# Fitting a minibinder to a strand edge of a DUF7355 protein

The edge of a β-sheet poses a problem of specificity: almost any strand can supply its backbone hydrogen bonds, so recognition must also come from side chains. The target here, a DUF7355 domain-containing protein, presented such an edge amid aromatic, polar and charged groups.

Target sequence: MGIHTEVSPGLSSFRKVAEVVVAQVADNYLFVPATAPTYAQIHADIVGALQILWKNLEFKVTPSFNSFSMSFDFRLDIDKDDPIFFSVIYSWDNSDF

Starting minibinder, 87 residues: HYYINVEFEINLKKDPNGKKRFIVIIIDGYSSEKIREEIKRLVDIYFPRVMEAWKKAEEGDEEAIEEIREILEEFTEALQEYVEELN

In silico complex, binder last:
Amino acid sequence: MGIHTEVSPGLSSFRKVAEVVVAQVADNYLFVPATAPTYAQIHADIVGALQILWKNLEFKVTPSFNSFSMSFDFRLDIDKDDPIFFSVIYSWDNSDF
Amino acid sequence: HYYINVEFEINLKKDPNGKKRFIVIIIDGYSSEKIREEIKRLVDIYFPRVMEAWKKAEEGDEEAIEEIREILEEFTEALQEYVEELN
């Protein structure tokens, strides 16, 4: 039997924290050109904030950017043998006229 | 076996310069590289339509907001179908 959609304790908390951090960091770059260095800095800022908030948690954030969105793929090693994955996709207006 | 939960929040706020808009999608419950690759593939397919409808919503087309929801529901169904085929 596969994993059911039951929310484990704390998973919704981790997803919410990640969503808030992504949004807060992205807001710091509202007036910055959307370029590769900008995306790298956004990724670093997200990781840095989460390293403070999740100090005792091993995690990885893998960024992916396209013309419509920033995607951040999270791997959290909360359970010793059962890592948790989720994605936050933040839609981005790249229509700079 | 894996199950996908997709949650999305549509935020149509403009920054003061009218430059940025935000849609936040949270996808969880996956653990395979194939599912992650499929998510990215589906984003590339569906998000151009989302952005097109977003422009209509900004122009005051109230039906465009529901169009965004419908497109994201199609995205979600396509992803869930793919995951079910893997199980």

Binding was never measured; all structures and outcomes came from computational prediction.

Initially, binder residues 23, 25 and 27, in and beside its third strand, paired with the backbone of target Ser91, Ile89 and Ser87, while its first helix lay across the target's sheet. Each mutant carried binder swaps made on the best design so far and replaced that design only if it ranked better.

## Arg21Ala, Ile27Asn, Arg36Tyr

Arg21 had grazed target Trp92, Ile27 had paired with target Ser87, and Arg36 had rested against target Asp73. The mutant ranked worse. It could not be placed reliably on the target, leaving the responsible swap unknown.

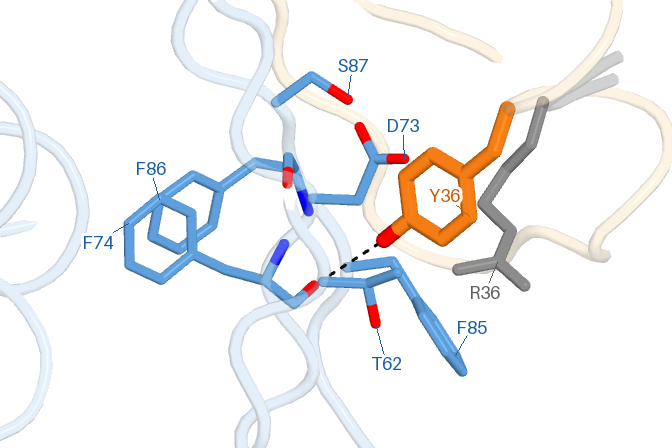
Arg36Tyr near target Asp73 and Phe85, with the old side chain gray, the new one orange and target residues blue. Each close-up shows one of several predicted models, with close polar atoms joined by dashes; the description keeps to bonds found in a majority of the models.

## Ile27Val, Lys55Glu

Ile27 had bonded to the backbone of target Ser87, while Lys55 had no lasting partner. The ranking hardly moved. In a shifted pose, Val27 met target Arg15 and Phe86, and Glu55 approached target Asp93. New salt bridges elsewhere may have offset that repulsion and the lost backbone bonds.

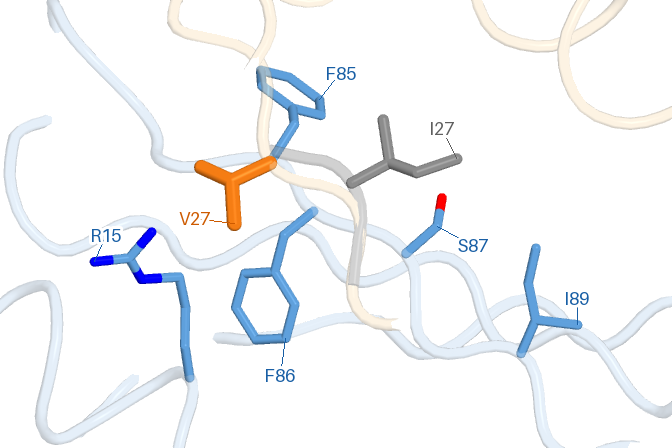
Ile27Val beside target Arg15, Phe86 and Ser87.

## Lys19Phe, Ile27His, Asp28Asn

Lys19 had brushed target Leu30, Ile27 had paired with target Ser87, and Asp28 had formed a salt bridge with target Arg15. This mutant was predicted to bind worse, with no dependable pose. Neutralizing Asp28 may have contributed.

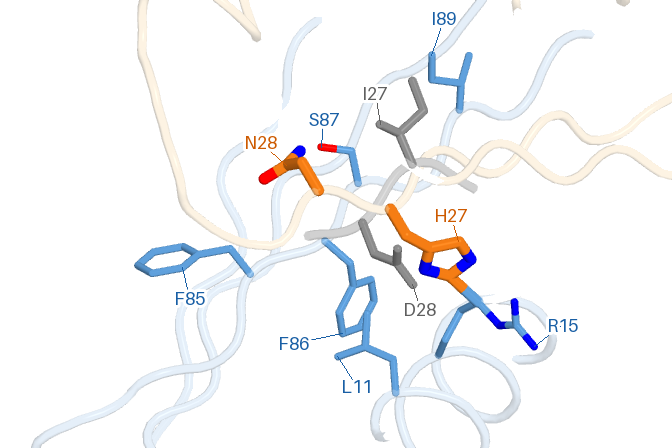
Ile27His and Asp28Asn near target Arg15, Phe86 and Ser87.

## Lys20Met, Arg21Val, Ile25Gln

Lys20 had lain against target Leu30 and Trp92, Arg21 had skimmed that tryptophan, and Ile25 had held target Ile89 by backbone pairing and packing. The result ranked far worse. Its placement was uncertain, but losing the lysine or putting a polar amide beside target Ile89 could have been costly.

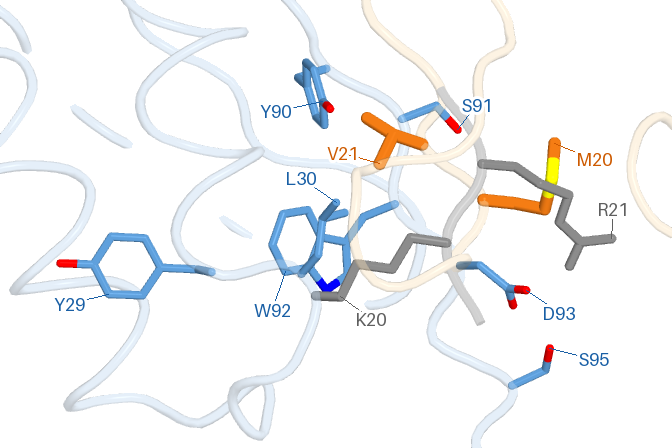
Lys20Met and Arg21Val, laid onto the earlier pose, near target Leu30 and Trp92.

## Ile25Met, Ile27Tyr, Pro48Ala

Both isoleucines had paired with the target's edge strand, and Pro48 had touched target Phe68. The mutant ranked worse and gave no trustworthy complex. Removing two β-branched residues, which favor extended backbone, possibly loosened the binder's strand.

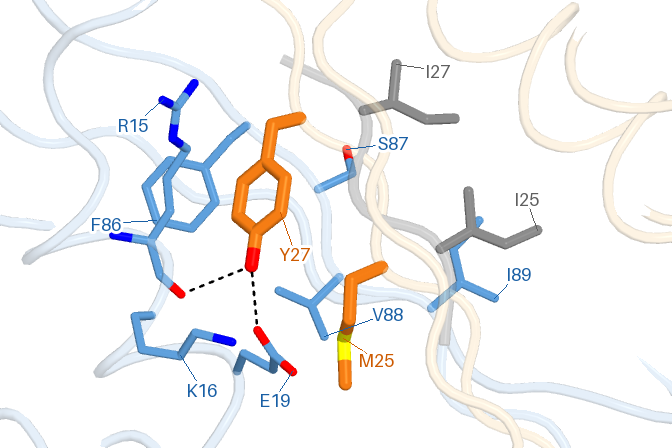
Ile27Tyr and Ile25Met near target Arg15, Ser87 and Ile89.

## Lys34Glu, Lys40Arg

On the binder's first helix, Lys34 had made no persistent contact and Lys40 had leaned on target Ser64. Predicted binding was essentially unchanged. Arg40 added a hydrogen bond to target Ser71, perhaps worth little more than the bonds to water it replaced; Glu34 stayed unengaged.

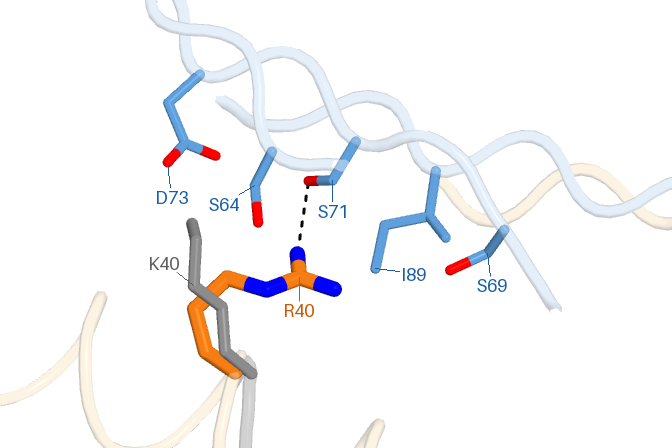
Lys40Arg beside target Ser64, Ser71 and Asp73.

## Val24Leu, Ser31Ile, Lys40Arg

The original residues had touched target Glu19, Phe85 and Ser64, respectively. Together the swaps ranked worse, and the pose was unresolved. Because Lys40Arg had just been tolerated, suspicion fell on the other two.

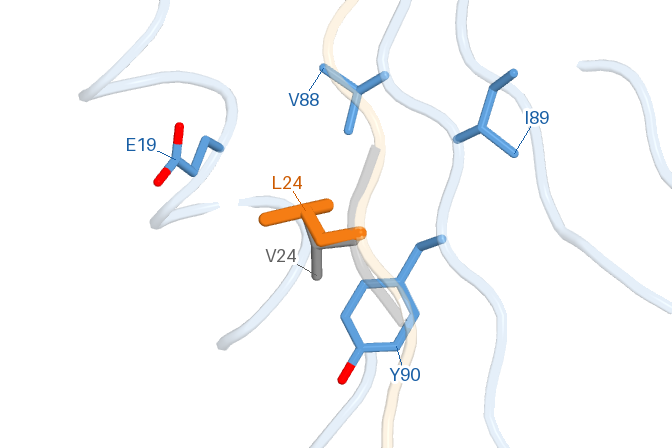
Val24Leu near target Glu19, Val88 and Tyr90.

## Val24Thr, Met51Tyr

Val24 had sat against target Glu19, and Met51 against target Phe68. The pair was predicted to bind worse. No reliable structure emerged to show whether the threonine hydroxyl or the bulkier tyrosine was responsible.

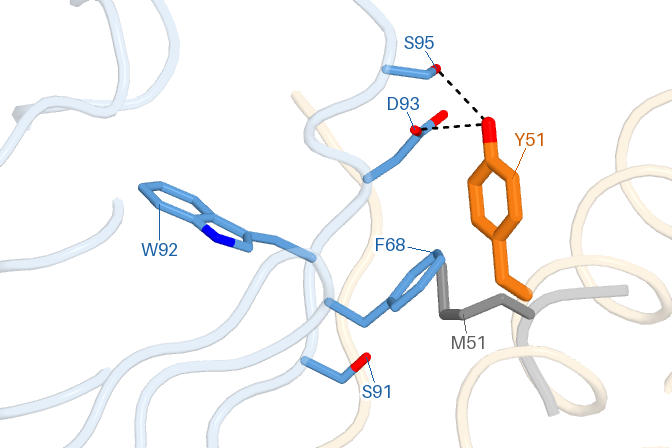
Met51Tyr near target Phe68 and Trp92.

## Glu9Arg, Ile26Ser, Asp28Glu

Glu9 had lain near the like-charged target Glu19, while Ile26 and Asp28 had both engaged target Arg15. This mutant ranked worse and lacked a settled pose. Any electrostatic relief may have been outweighed by lost packing around that arginine.

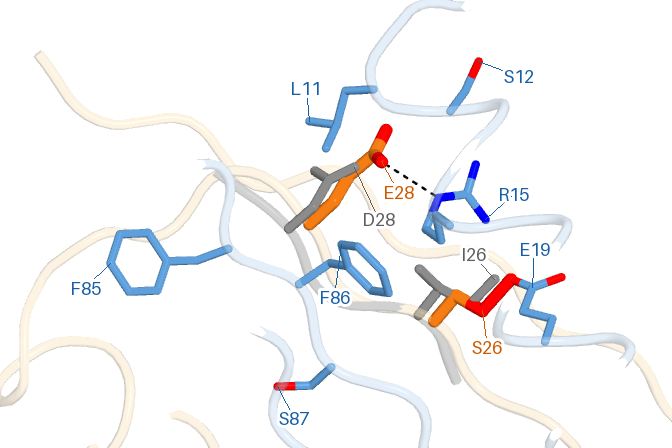
Asp28Glu and Ile26Ser near target Arg15, Glu19 and Phe86.

## Asp15Tyr, Lys20Glu, Ile26Arg

Asp15 and Lys20 had shared target Leu30, and Ile26 had touched target Arg15. Predicted binding was far worse, with no credible placement. Reversing the charge at binder position 20 and bringing a cation toward target Arg15 were both plausible causes.

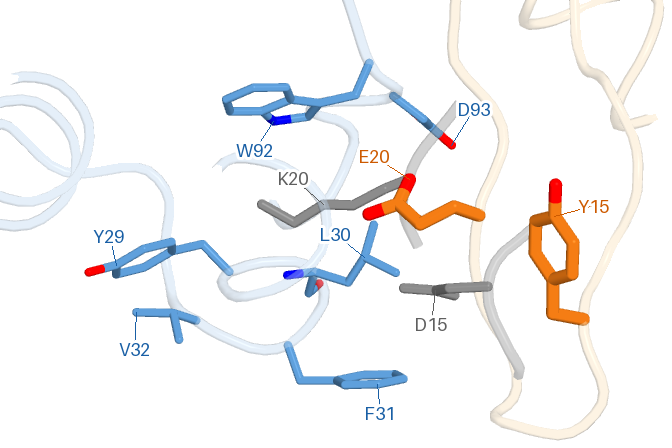
Lys20Glu and Asp15Tyr near target Leu30, Phe31 and Trp92.

## Met51Tyr, Trp54Phe, Gly60Asp

Met51 had contacted target Phe68; neither Trp54 nor Gly60 had a regular partner. The mutant ranked better and became the best design so far. Tyr51 retained target Phe68, Phe54 reached target Trp92 and Asp93, and Asp60 remained free. Broader aromatic packing probably outweighed a lost hydrogen bond from binder Asp44 to target Asn66. Tyr51's acceptance here also hinted that Val24Thr had caused the earlier setback.

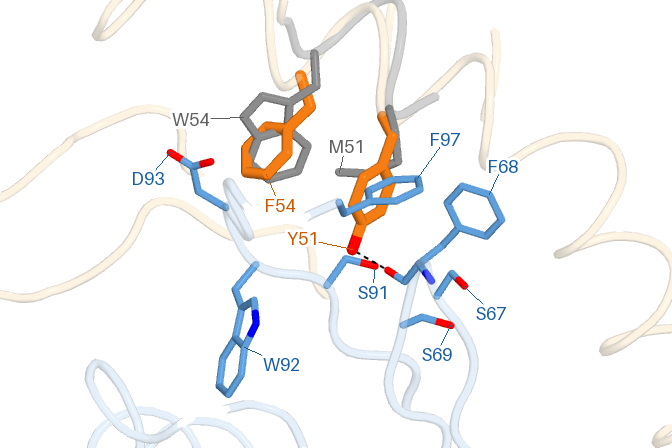
Met51Tyr and Trp54Phe beside target Phe68, Trp92 and Asp93.

## Gly18Pro, Lys20Met, Lys55Gly

Gly18 had grazed target Leu30, Lys20 had hydrogen-bonded to that residue's backbone while touching target Trp92, and Lys55 had been unengaged. The combination ranked far worse and could not be positioned with confidence. Every mutant replacing Lys20 had fared similarly, suggesting that it anchored this pose, although proline in a strand and glycine in a helix could also have destabilized the binder.

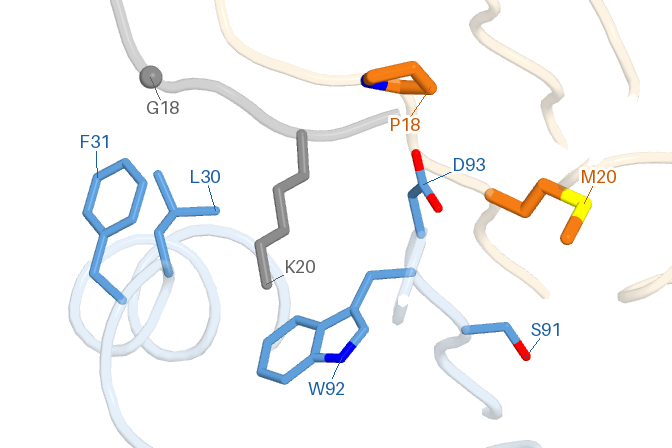
Lys20Met and Gly18Pro, laid onto the earlier pose, near target Leu30 and Trp92.

## Gly29Glu, Ser31Asn

Both old residues had met target Phe85, Gly29 only faintly. This mutant was predicted to bind better, and both swaps were carried forward. Glu29 formed a salt bridge with target Arg15, while Asn31 scarcely reached target Phe85.

The pose also shifted. Binder Val24 and Asp28 now paired with target Ser91 and Ser87, moving the strand register by one residue. Binder Lys20 lost its packing, but Lys13 and Lys19 gained salt bridges to target Asp27 and Asp96. The benefit may have come from this whole rearrangement.

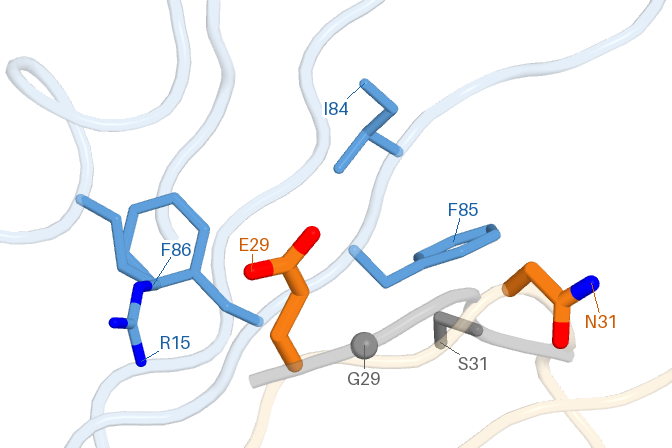
Gly29Glu and Ser31Asn near target Arg15 and Phe85, with the old binder laid onto the new pose.

## Val24Leu, Ser32Asn, Phe54Trp

Val24 had paired with target Ser91, Ser32 had brushed target Phe85, and Phe54 had covered target Ser91 through Asp93. The mutant ranked worse. Trp54 kept those neighbors and Asn32 found none, while Leu24 traded its backbone bond for contact with target Ile89 as the pose moved. All mutants replacing Val24 had ranked worse, consistent with a preference for a nonpolar, β-branched residue.

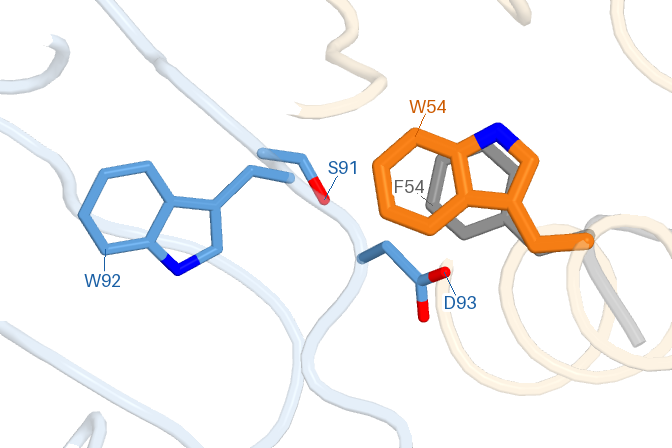
Phe54Trp beside target Ser91, Trp92 and Asp93.

## Arg21Glu, Phe22Ser, Ile23Ser

Arg21 had engaged target Phe31, Asp93 and Asp96, Phe22 had skimmed target Trp92, and Ile23 had rested on target Leu30 and Tyr90. Binding was predicted to be worse. Ser22 gained a backbone bond to target Asp93, but Glu21 disengaged and Ser23 kept only target Tyr90. Reduced packing and a new negative charge near the target's acidic loop probably both hurt.

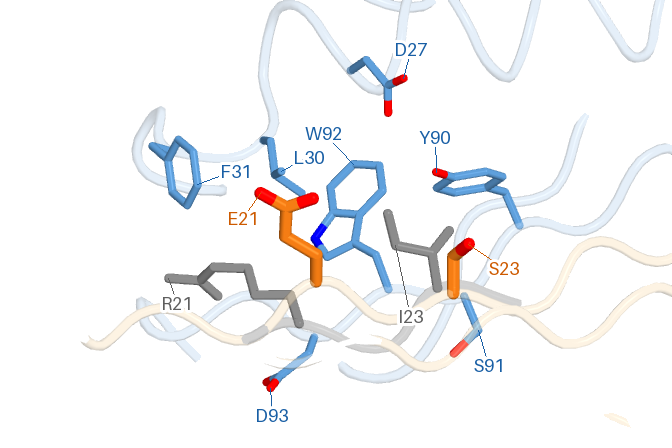
Arg21Glu and Ile23Ser near target Leu30, Tyr90 and Asp93.

## Asp15Leu, Asp28Leu, Glu29Met

Asp15 had touched target Phe31, Asp28 had paired with target Ser87, and Glu29 had bridged to target Arg15. The mutant ranked better, and all three swaps were kept. Leu15 met target Leu30 and Phe31, Leu28 added packing against target Ser87 and Ile89, and Met29 lay along target Leu11 and Arg15. Nonpolar contact apparently more than repaid the lost salt bridge. Asp28 had already left target Arg15 in the register shift, which may have made it easier to replace.

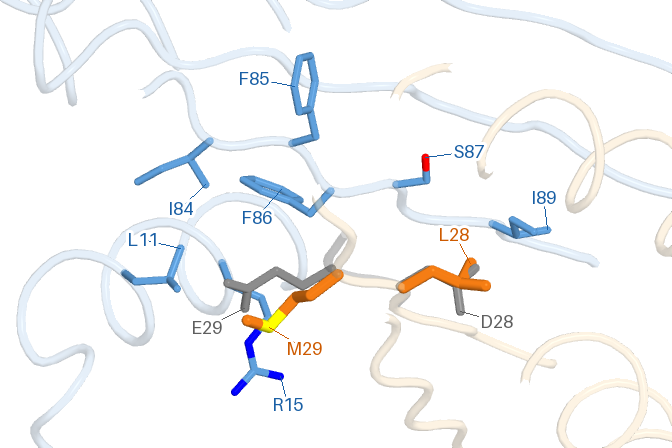
Glu29Met and Asp28Leu near target Leu11, Arg15 and Ile89.

## Leu28Ile, Arg36Asn, Lys40Asp

Leu28 had lain against target Ser87 and Ile89, and both basic residues had formed salt bridges with target Asp73. The ranking stayed about level. Ile28 kept only the backbone bond, Asn36 made slight contact, and Asp40 sat near the like-charged target Asp73. Those bridges perhaps mattered little, or renewed packing of binder Ile26 against target Ile89 compensated.

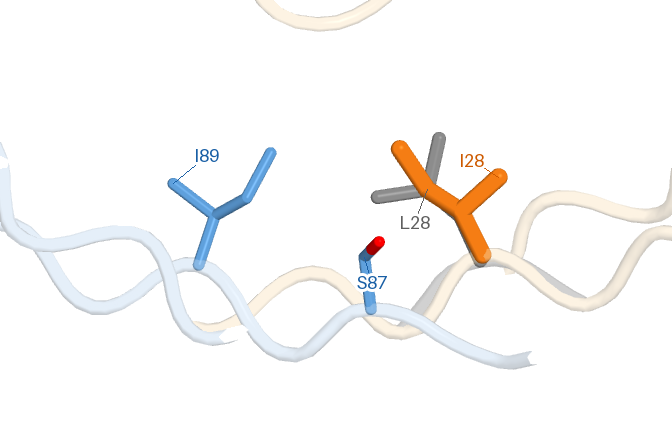
Leu28Ile beside target Ser87 and Ile89.

## Leu15Asp, Ile23Pro, Val43Arg

Leu15 had contacted target Leu30 and Phe31, Ile23 had touched target Tyr90, and Val43 had hardly reached target Asn66, Ser69 and Ile89. Predicted to bind better, this mutant became the best design so far. Arg43 hydrogen-bonded to target Ser64 and Ser69 and lay against target Ser71 and Ile89. Pro23 picked up target Leu30 as Asp15 released it. Arginine's reach and polar tip seemed suited to the serine patch, though its contribution was not isolated.

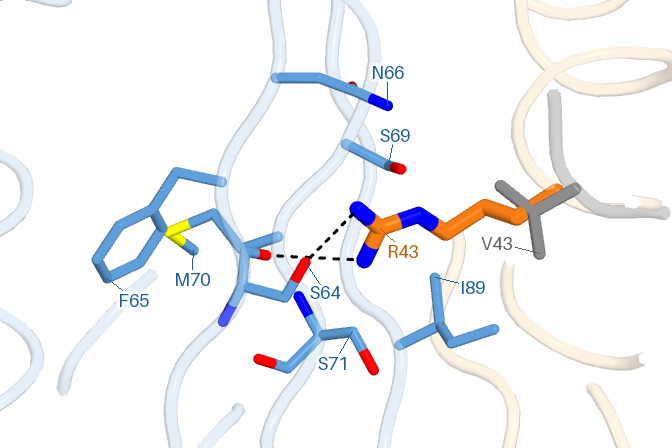
Val43Arg among target Ser64, Ser69, Ser71 and Ile89.

## Ile25Met, Phe54Gln

Ile25 had nestled among target Ala23, Val88 and Tyr90, and Phe54 had covered target Ser91 through Asp93. The mutant ranked about the same and was set aside. Met25 kept its neighbors and added target Glu19; Gln54 touched target Trp92 and bonded to the backbone of target Ser91. That bond may have substituted for aromatic packing.

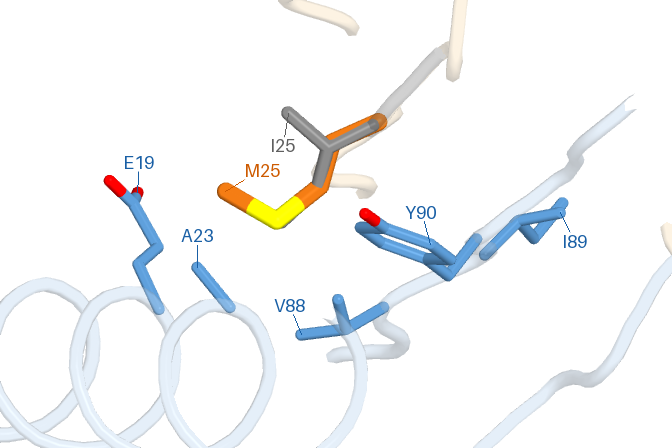
Ile25Met near target Glu19, Ala23, Val88 and Tyr90.

## The resulting design

The overall best was the mutant that introduced Pro23 and Arg43. It ranked far better than the start, with a confidently predicted interface, and carried Ile23Pro, Asp28Leu, Gly29Met, Ser31Asn, Val43Arg, Met51Tyr, Trp54Phe and Gly60Asp.

Final sequence: HYYINVEFEINLKKDPNGKKRFPVIIILMYNSEKIREEIKRLRDIYFPRVYEAFKKAEEDDEEAIEEIREILEEFTEALQEYVEELN

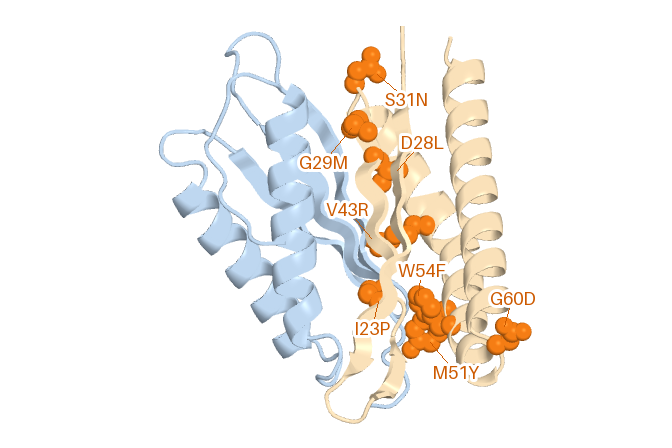
The final complex, with the target pale blue, the binder pale orange and side chains differing from the start as orange spheres.

## What the target asked of a binder

The predictions favored a hydrophobic strand whose positions 24, 26 and 28 paired with target Ser91, Ile89 and Ser87. Nonpolar side chains at binder positions 23, 25, 27 and 29 covered the surface from target Leu30 and Tyr90 to Val88 and Arg15. On the binder's helix, the favored arrangement placed Arg43 at the target's serine patch, Phe47 against target Ile89 and Tyr51 against target Phe68, with phenylalanine or glutamine acceptable at 54. Basic binder residues at 13, 19 and 21 complemented target Asp27 and Asp96, whereas salt bridges to target Asp73 appeared dispensable.

The predictions disfavored mutants that put polar residues at binder positions 24 to 27, replaced Val24, made position 21 acidic, or removed Lys20 in the original pose. Because swaps always came in groups, and many preceded the register shift, each of these preferences remained an inference.